# Designing a minibinder against a Hymenobacter META domain-containing protein

The target was a META domain-containing protein from Hymenobacter.

Target sequence: MRIPLLFTTITTAALLGSCATREPAETNQTPATAATPLRGTYWVLHQLGNSAVTTPADSQELYLTLSADSSNSAQGQAGCNRFRGRFTLAANDQLSFSPLMSTKMACPRLALESRYISALEGTTRYQLAGDTLRLLGAPAGTQVVAQFHAGTAPE

Starting binder: GRYSPELKARLIREAEDFIRTLKPSESILERYGTRPSYFEHFAELPENLEFFKEIMRILIEQVRSQ

Predicted structure:
Amino acid sequence: MRIPLLFTTITTAALLGSCATREPAETNQTPATAATPLRGTYWVLHQLGNSAVTTPADSQELYLTLSADSSNSAQGQAGCNRFRGRFTLAANDQLSFSPLMSTKMACPRLALESRYISALEGTTRYQLAGDTLRLLGAPAGTQVVAQFHAGTAPE
Amino acid sequence: GRYSPELKARLIREAEDFIRTLKPSESILERYGTRPSYFEHFAELPENLEFFKEIMRILIEQVRSQ
Repeated sequence: MRIPLLFTTITTAALLGSCATREPAETNQTPATAATPLRGTYWVLHQLGNSAVTTPADSQELYLTLSADSSNSAQGQAGCNRFRGRFTLAANDQLSFSPLMSTKMACPRLALESRYISALEGTTRYQLAGDTLRLLGAPAGTQVVAQFHAGTAPE
Repeated sequence: GRYSPELKARLIREAEDFIRTLKPSESILERYGTRPSYFEHFAELPENLEFFKEIMRILIEQVRSQ
């Protein structure tokens, strides 16, 4: 006497009828924000090392501008004092500054100014993301030494 | 802060000499943490040269006020 054999495992009906849902459309799908240009932007200092930087009422913002033209001039405000110098760009987001000249007026914020100038002069690389500029220094261009946000130059 | 009378006179003279000749003394450059070759490169930009003239005027005022 035979046994009929036929149990086709139509359990393949577990076939994920919903497998059409596998659109990897969500991974990383926020478009990377186009970076504000490194050159020509009024970069307002927001962080120095691990310390937040705030601008008191009636005080000048601490800022940096890298020239848009081929002069490679750097300029800014460090508190009571303005500064100027030059910068160099190289491959792999390398950025360095010449010695910076400042007006060297005495003022209550001179320690902050000195730290800011030292951070600029210690810079070896940069990162841009959206409206944020990060300057990186030792060791080996890995440590964030300053962070800026794009702003609007006063008149 | 105190400058001796001799130091005051020297700083003022060297600052005034730069404003007139556009040639900085080595002592002025050293005071501002730079060297002749770096300064030459910096001063290739007219705006940077004018900025260093302004720095010299500020130095003269500071020295005279002390």

Every structure and outcome here reflects how a predictive model saw the interface, and none was measured at the bench.

## The strand face around Arg84 and Arg86

The first mutant put tryptophan in place of the binder's His41 and aspartate in place of its Leu45, and was predicted to boost binding. Tryptophan kept histidine's backbone hydrogen bond and packing with the target's Arg86, and its larger ring also reached Ser98. Leu45, in a binder loop, had rested against the target's Ser71, Ser73 and Arg86. Aspartate stayed against Ser71, hydrogen-bonded to Ser73 and formed a salt bridge with Arg84, a sensible match for such a polar, positive patch. Either edit could have supplied the gain. Both were carried forward in the incumbent, the best design so far.

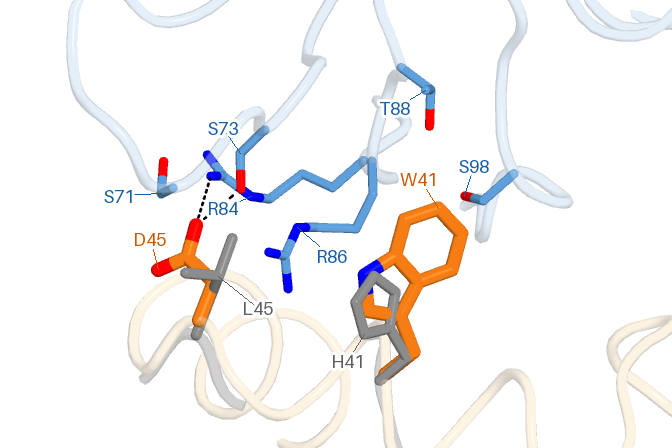
Tryptophan at 41 and aspartate at 45 near the target's Ser71, Ser73, Arg84, Arg86 and Ser98, with old side chains gray, new ones orange and target residues blue. Dashes in these pictures mark polar contacts in a single prediction; some don't hold up in repeat predictions, and the text doesn't count them.

Next came glutamine in place of Trp41, aspartate in place of Phe42 and glutamate in place of Phe51. Predicted affinity fell steeply, and the model could no longer place the binder reliably. Phe42 had covered the target's Arg84, Gly85 and Met101, while Phe51 had spanned Arg82 to Arg84 and Met101 to Thr103. Acids might seem to suit nearby arginines, but these rings had probably been shielding backbone and the greasy parts of side chains, where a buried charge is costly.

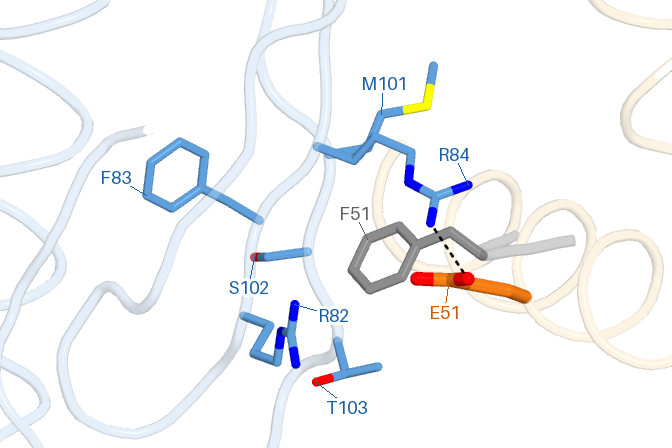
Glutamate at 51 beside the target's Arg82 to Arg84 and Met101 to Thr103.

## The loop from Pro99 to Met105

Valine in place of both Ile55 and Ile58 was predicted to be tolerated, with essentially no change. On the binder's fourth helix, Val55 still met the target's Ser102 and Thr103, and Val58 still met Thr103 and Met105. The binder's Phe52 also settled against Met101. Slightly smaller branched side chains apparently did the same job, and the incumbent stayed.

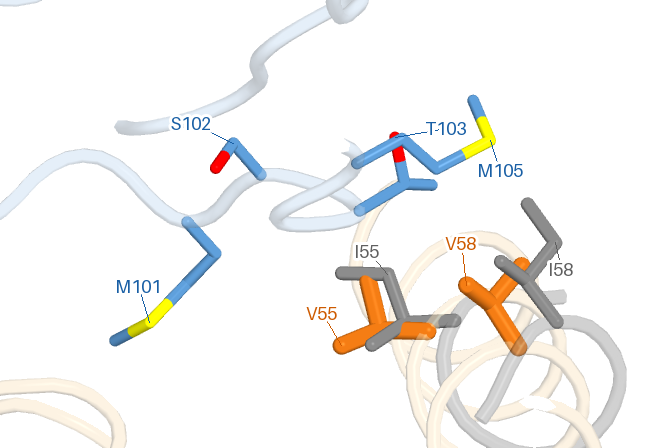
Valines at 55 and 58 beside the target's Met101, Ser102, Thr103 and Met105.

A mutant with leucine in place of both Tyr38 and Phe42, plus methionine in place of Phe52, was computed to be highly unfavorable. No dependable binding mode emerged. Tyr38 had leaned on the target's Pro99, Phe42 had bridged the strand and Met101, and Phe52 had only grazed Met101. All the replacements were hydrophobic, which suggested that shape mattered as well as greasiness.

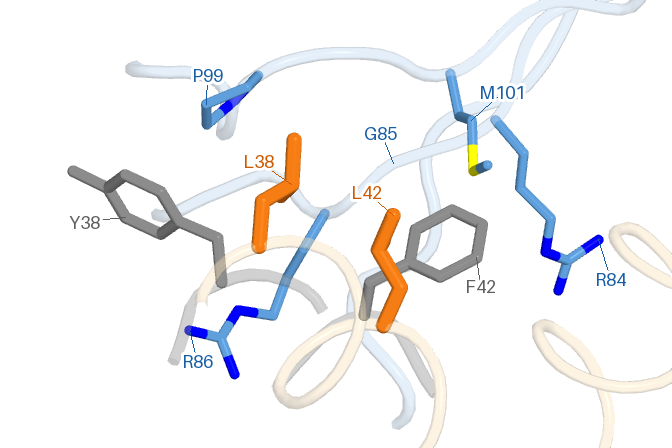
Leucines at 38 and 42 near the target's Arg84, Gly85, Pro99 and Met101.

With leucine in place of Tyr32, arginine in place of Glu54 and histidine in place of Gln62, the modelled interaction got much weaker and the pose became uncertain. Tyr32 had lain against the target's Lys104, Gln62 had hydrogen-bonded to that lysine's backbone, and Glu54 had paired with Arg82. Reversing the charge opposite an arginine was an obvious suspect, though it was not tested separately.

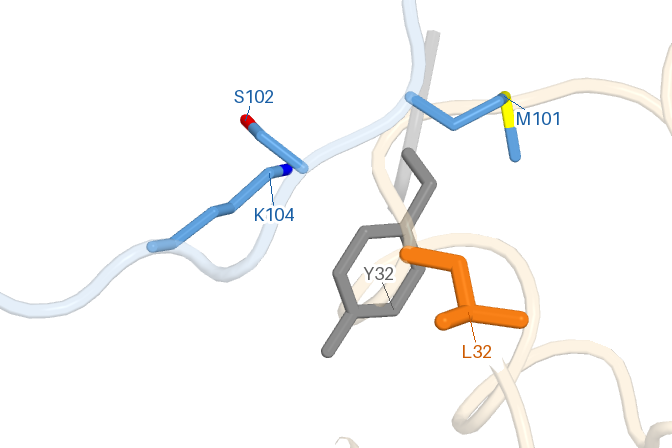
Leucine at 32 near the target's Met101, Ser102 and Lys104.

Isoleucine in place of Tyr38, glutamine in place of Phe51 and threonine in place of Ile55 were together predicted to be severely damaging. The model found no convincing complex. Tyr38's contact had been with the target's Pro99, while Phe51 and Ile55 had shared its Ser102 and Thr103. Making both of those helix neighbors polar plausibly removed the hydrophobic center of the interface.

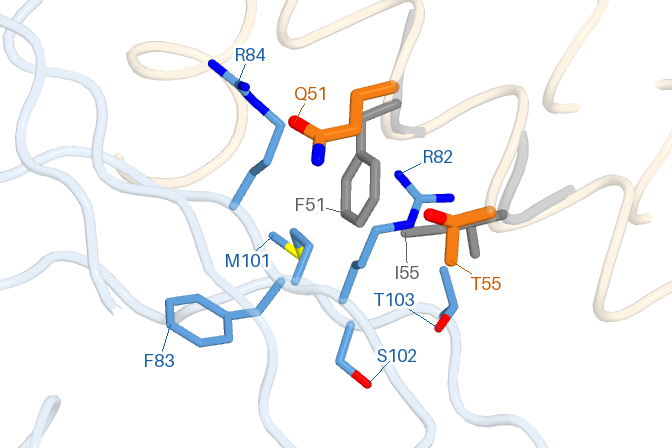
Glutamine at 51 and threonine at 55, overlaid on the earlier pose, near the target's Arg82 to Arg84 and Met101 to Thr103.

## Arg84 and its neighbors

Putting isoleucine in place of Glu47 and glutamate in place of Gln62 was predicted to diminish binding. Isoleucine still touched the target's Arg84 but could not replace Glu47's salt bridge to it. Glu62 made no lasting contact where glutamine had bonded to the backbone of the target's Lys104. An amide can donate a hydrogen bond and a carboxylate cannot, which may explain that loss. The incumbent was retained.

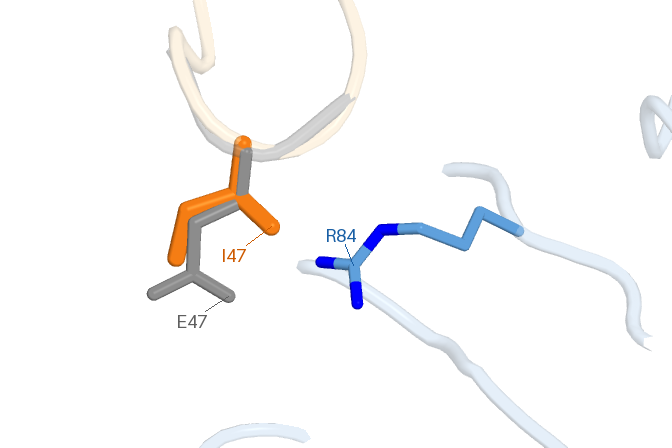
Isoleucine at 47 beside the target's Arg84.

The following mutant had phenylalanine in place of Thr34, histidine in place of Phe42 and glutamate in place of Pro46. It was computed to be strongly unfavorable, with no trustworthy pose. Thr34 and Phe42 had both touched the target's Met101, so a bulky ring at one and a smaller, polar ring at the other may have spoiled the fit around it. Pro46 had no persistent target contact, but might have helped shape the start of the fourth helix.

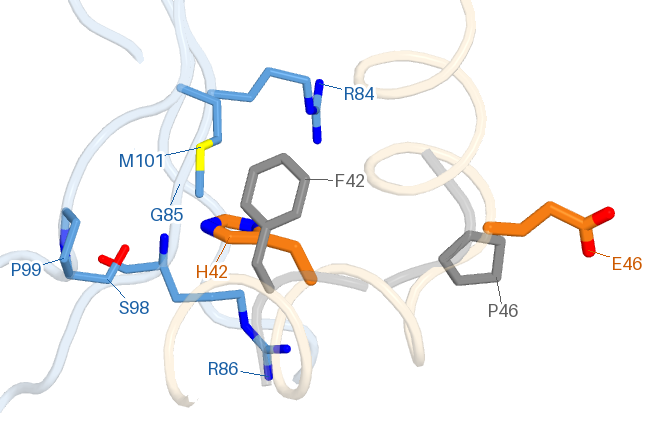
Histidine at 42 and glutamate at 46, overlaid on the earlier pose, with the target's Arg84 to Arg86, Pro99 and Met101.

Predicted affinity dropped sharply with arginine in place of Asp45 and glutamine in place of Asn48. The binder's position was left unresolved. Asp45 had engaged the target's Ser71, Ser73 and Arg84, and Asn48 had hydrogen-bonded to and lain against that same arginine. The mutant probably set like charges against each other, while the longer amide may have overshot its partner.

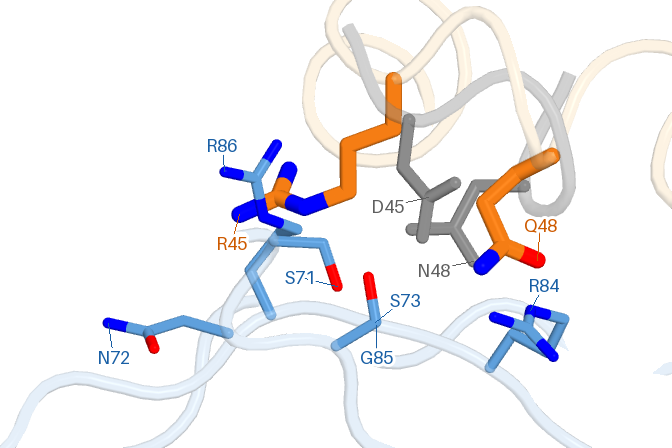
Arginine at 45 and glutamine at 48, overlaid on the earlier pose, near the target's Ser71, Ser73, Arg84 and Arg86.

## Pro99, Thr103 and Met105

Glutamate in place of Ser37, isoleucine in place of Tyr38 and valine in place of Ile58 were jointly predicted to be advantageous. Neither residue at 37 held a contact with the target. Ile38 sat on the target's Pro99 as tyrosine had, Val58 kept Thr103 and Met105, and the binder's Phe51 lost its contact with Met101. These contacts did not explain the gain. All three edits entered the new incumbent, and the result suggested that Ile38 had not been the main problem when it accompanied Gln51 and Thr55.

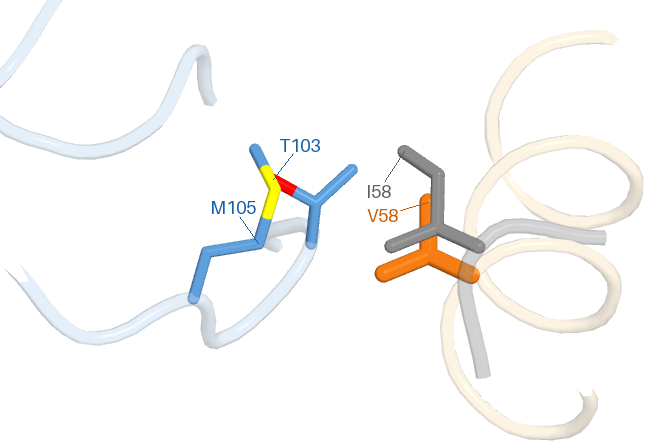
Valine at 58 beside the target's Thr103 and Met105.

Against this incumbent, methionine in place of Thr34, glutamine in place of Asn48 and glutamine in place of Val58 were predicted to diminish binding greatly. No reliable pose remained. Asn48 had been hydrogen-bonding to the target's Ser73 as well as Arg84, Thr34 had touched Met101, and Val58 had given Thr103 and Met105 a nonpolar partner. Gln48 had now appeared in two poor mutants, hinting that amide length mattered, but never on its own.

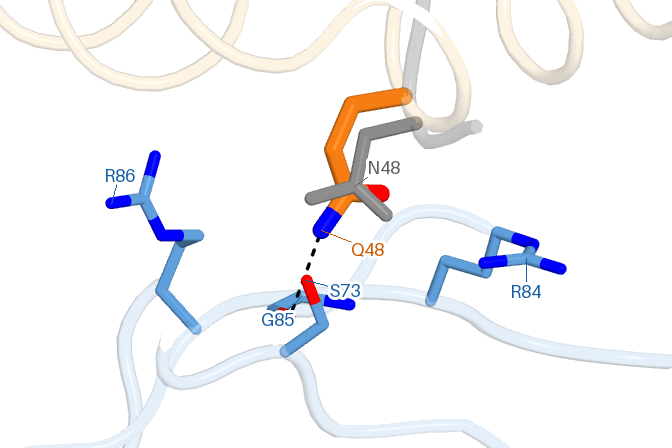
Glutamine at 48 near the target's Ser73 and Arg84 to Arg86.

## Between the strand and Met101

The modelled interaction became far weaker with isoleucine in place of Phe42 and tyrosine in place of Phe51. Neither newcomer held on to the target, whereas the phenylalanines had covered the strand from Arg82 to Gly85 and the loop from Met101 to Thr103. The binder also lost Asp45's salt bridge to Arg84 and Gln62's hydrogen bond to Lys104. Tyrosine adds only a hydroxyl, yet a snug site may have had no room for it. The branched residue at 42 could equally have been responsible.

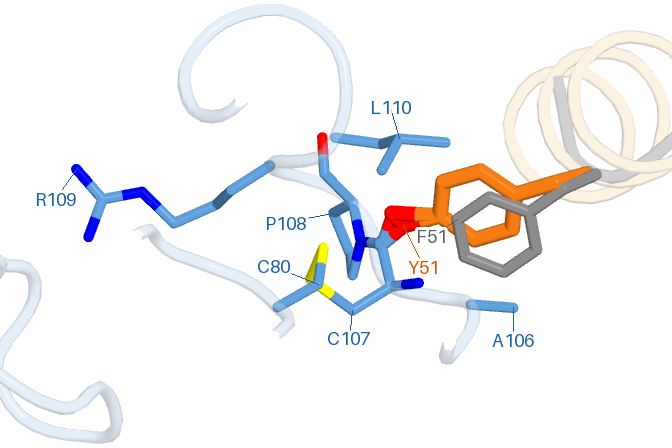
Tyrosine at 51, with the old binder overlaid on the new pose, and the target's Cys80 and Ala106 to Leu110.

Glutamate in place of Tyr32, together with arginine in place of both Phe51 and Phe52, was predicted to be very damaging. The model failed to settle on a complex. Tyr32 had packed along the target's Lys104, Phe52 against Met101, and Phe51 across the strand and loop. Any attraction between the new glutamate and Lys104 was presumably outweighed by lost packing and by positive charge arriving near the target's Arg82 and Arg84.

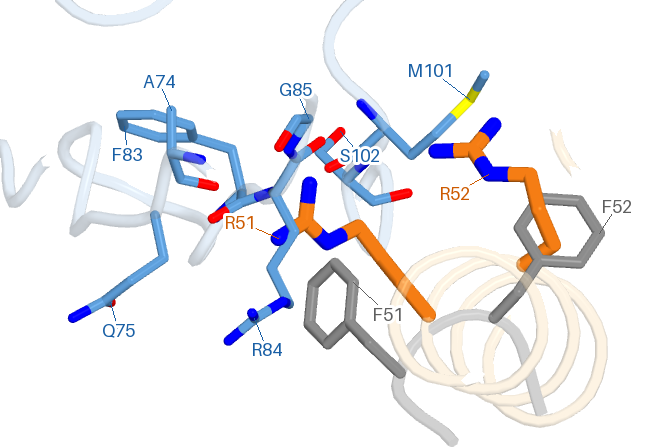
Arginines at 51 and 52, overlaid on the earlier pose, near the target's Phe83, Arg84 and Met101.

## Lys104 and the flanking loop

Valine in place of Arg31 and tyrosine in place of Val58 brought a large fall in predicted affinity. Position 31 only brushed the target's Lys104 before and after, and Tyr58 still contacted Thr103 and Met105. However, the binder's Gln62 lost its hydrogen bond to the Lys104 backbone. The bulky ring, one helical turn from Gln62, may have held the helix away from the loop, although an effect of removing Arg31 could not be excluded.

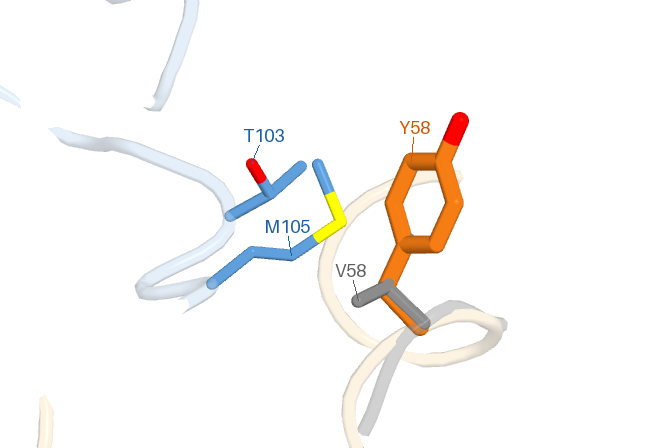
Tyrosine at 58 beside the target's Thr103 and Met105.

Another mutant combined glutamate in place of Asp45, arginine in place of Ile55 and phenylalanine in place of Gln62. This was computed to be very unfavorable and left the docking in doubt. Glutamate preserved the charge that had paired with the target's Arg84, but with a longer reach. Arginine put a long, charged chain where Ile55 had fitted against the target's Met101 to Thr103, and a phenyl ring could not reproduce Gln62's hydrogen bond. Any of these could have contributed.

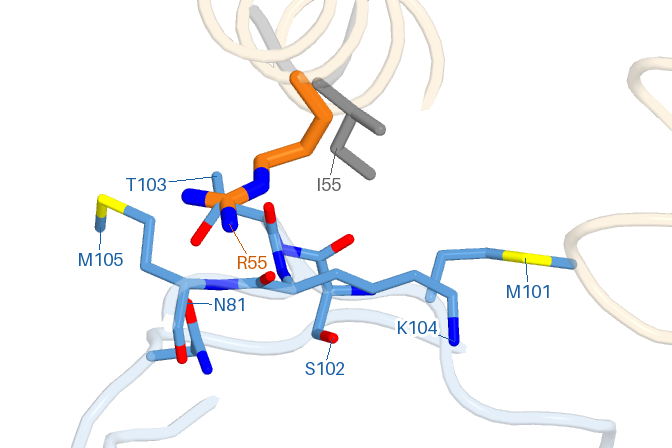
Arginine at 55, overlaid on the earlier pose, near the target's Asn81 and Met101 to Met105.

## Across the strand and loop

Binding was predicted to diminish drastically with alanine in place of Ile38, aspartate in place of Glu47 and lysine in place of Phe51. No well-defined complex was obtained. Alanine offered less surface for the target's Pro99, and aspartate had less reach for Glu47's salt bridge to Arg84. Lysine gave up Phe51's broad packing and brought a positive charge toward the target's arginines, which made it a likely contributor.

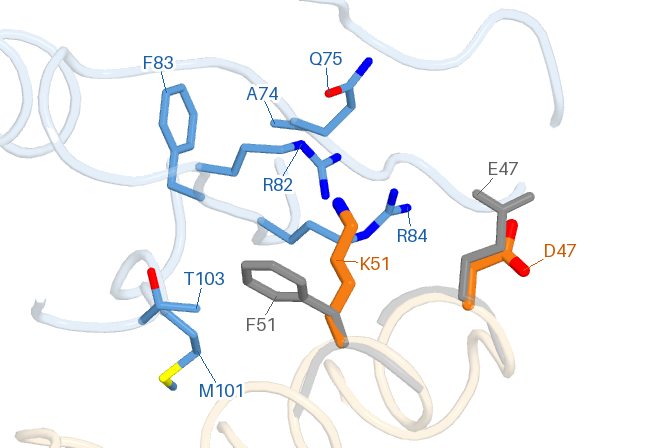
Aspartate at 47 and lysine at 51, overlaid on the earlier pose, near the target's Arg82, Phe83, Arg84 and Thr103.

Valine in place of Phe42 and leucine in place of Phe51 made the modelled interaction much weaker, leaving no credible pose. These edits kept both sites nonpolar and touched nothing else, so hydrophobicity alone was not enough for at least one of them. Flat rings probably covered the target's Gly85 and the stems of Arg82 and Arg84 better than smaller aliphatic groups could.

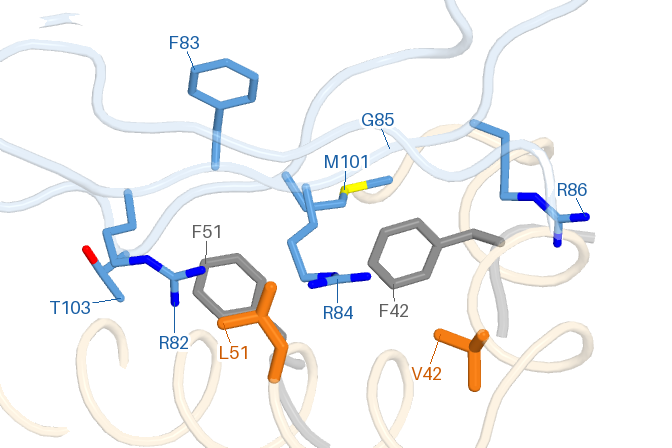
Valine at 42 and leucine at 51, overlaid on the earlier pose, near the target's Arg82 to Arg86, Met101 and Thr103.

Tyrosine in place of Gly33, leucine in place of Phe52 and threonine in place of Val58 were predicted to be heavily damaging. Tyr33 only skimmed the target's Pro99, as glycine had, and Leu52 kept the contact with Met101. Thr58, though close to valine in shape, lost its hold on Thr103 and Met105. The binder's Tyr32 also left Lys104, and its Asn48 no longer bonded to Ser73. The added hydroxyl at 58 may have been a poor fit, or replacing glycine may have distorted the binder loop next to Tyr32.

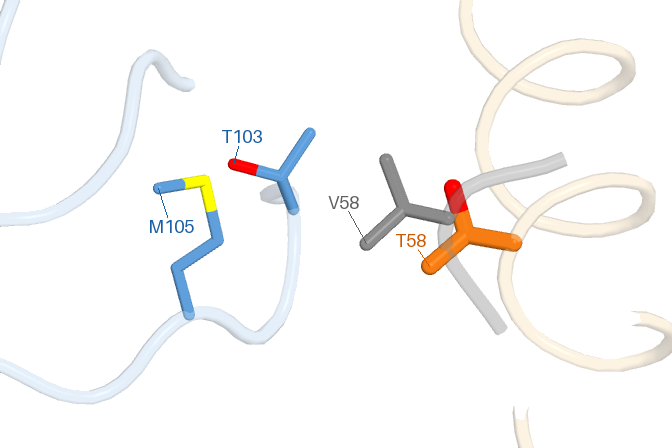
Threonine at 58 near the target's Thr103 and Met105.

## The whole interface

The best design was the incumbent carrying Glu37, Ile38, Trp41, Asp45 and Val58. Its predicted binding was far stronger than that of the starting binder, and its interface was modelled with confidence.

Final binder: GRYSPELKARLIREAEDFIRTLKPSESILERYGTRPEIFEWFAEDPENLEFFKEIMRVLIEQVRSQ

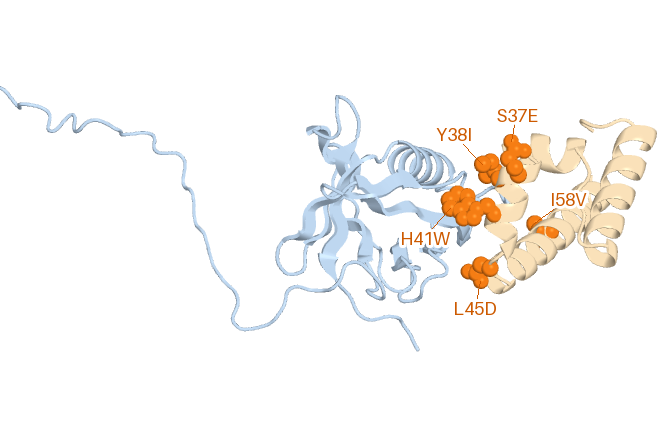
The whole final complex, with the target pale blue, the binder pale orange and side chains that differ from the start as orange spheres.

The predictions favored a hydrophobic center spanning the target's Arg82 to Gly85 strand and its Met101 to Met105 loop. The binder's Phe42 and Phe51 appeared to carry it: every mutant replacing either fared much worse, although none changed just one residue. Around them, the favored binder residues were Phe52 and Thr34 against Met101, isoleucine or valine at 55 and 58 along Thr103, Ile38 on Pro99 and Trp41 over Arg86.

At the rim, the predictions favored acidic side chains facing the target's arginines, with Asp45 and Glu47 toward Arg84 and, in the earlier designs, Glu54 toward Arg82. They also favored the short amide of Asn48 by the target's Ser73 and Arg84, and Tyr32 and Gln62 holding its Lys104. Because the edits came in groups, the cautions are inferences: avoid positive charge opposite those arginines, polar or smaller replacements for the central phenylalanines, and bulky or polar residues at 55 and 58.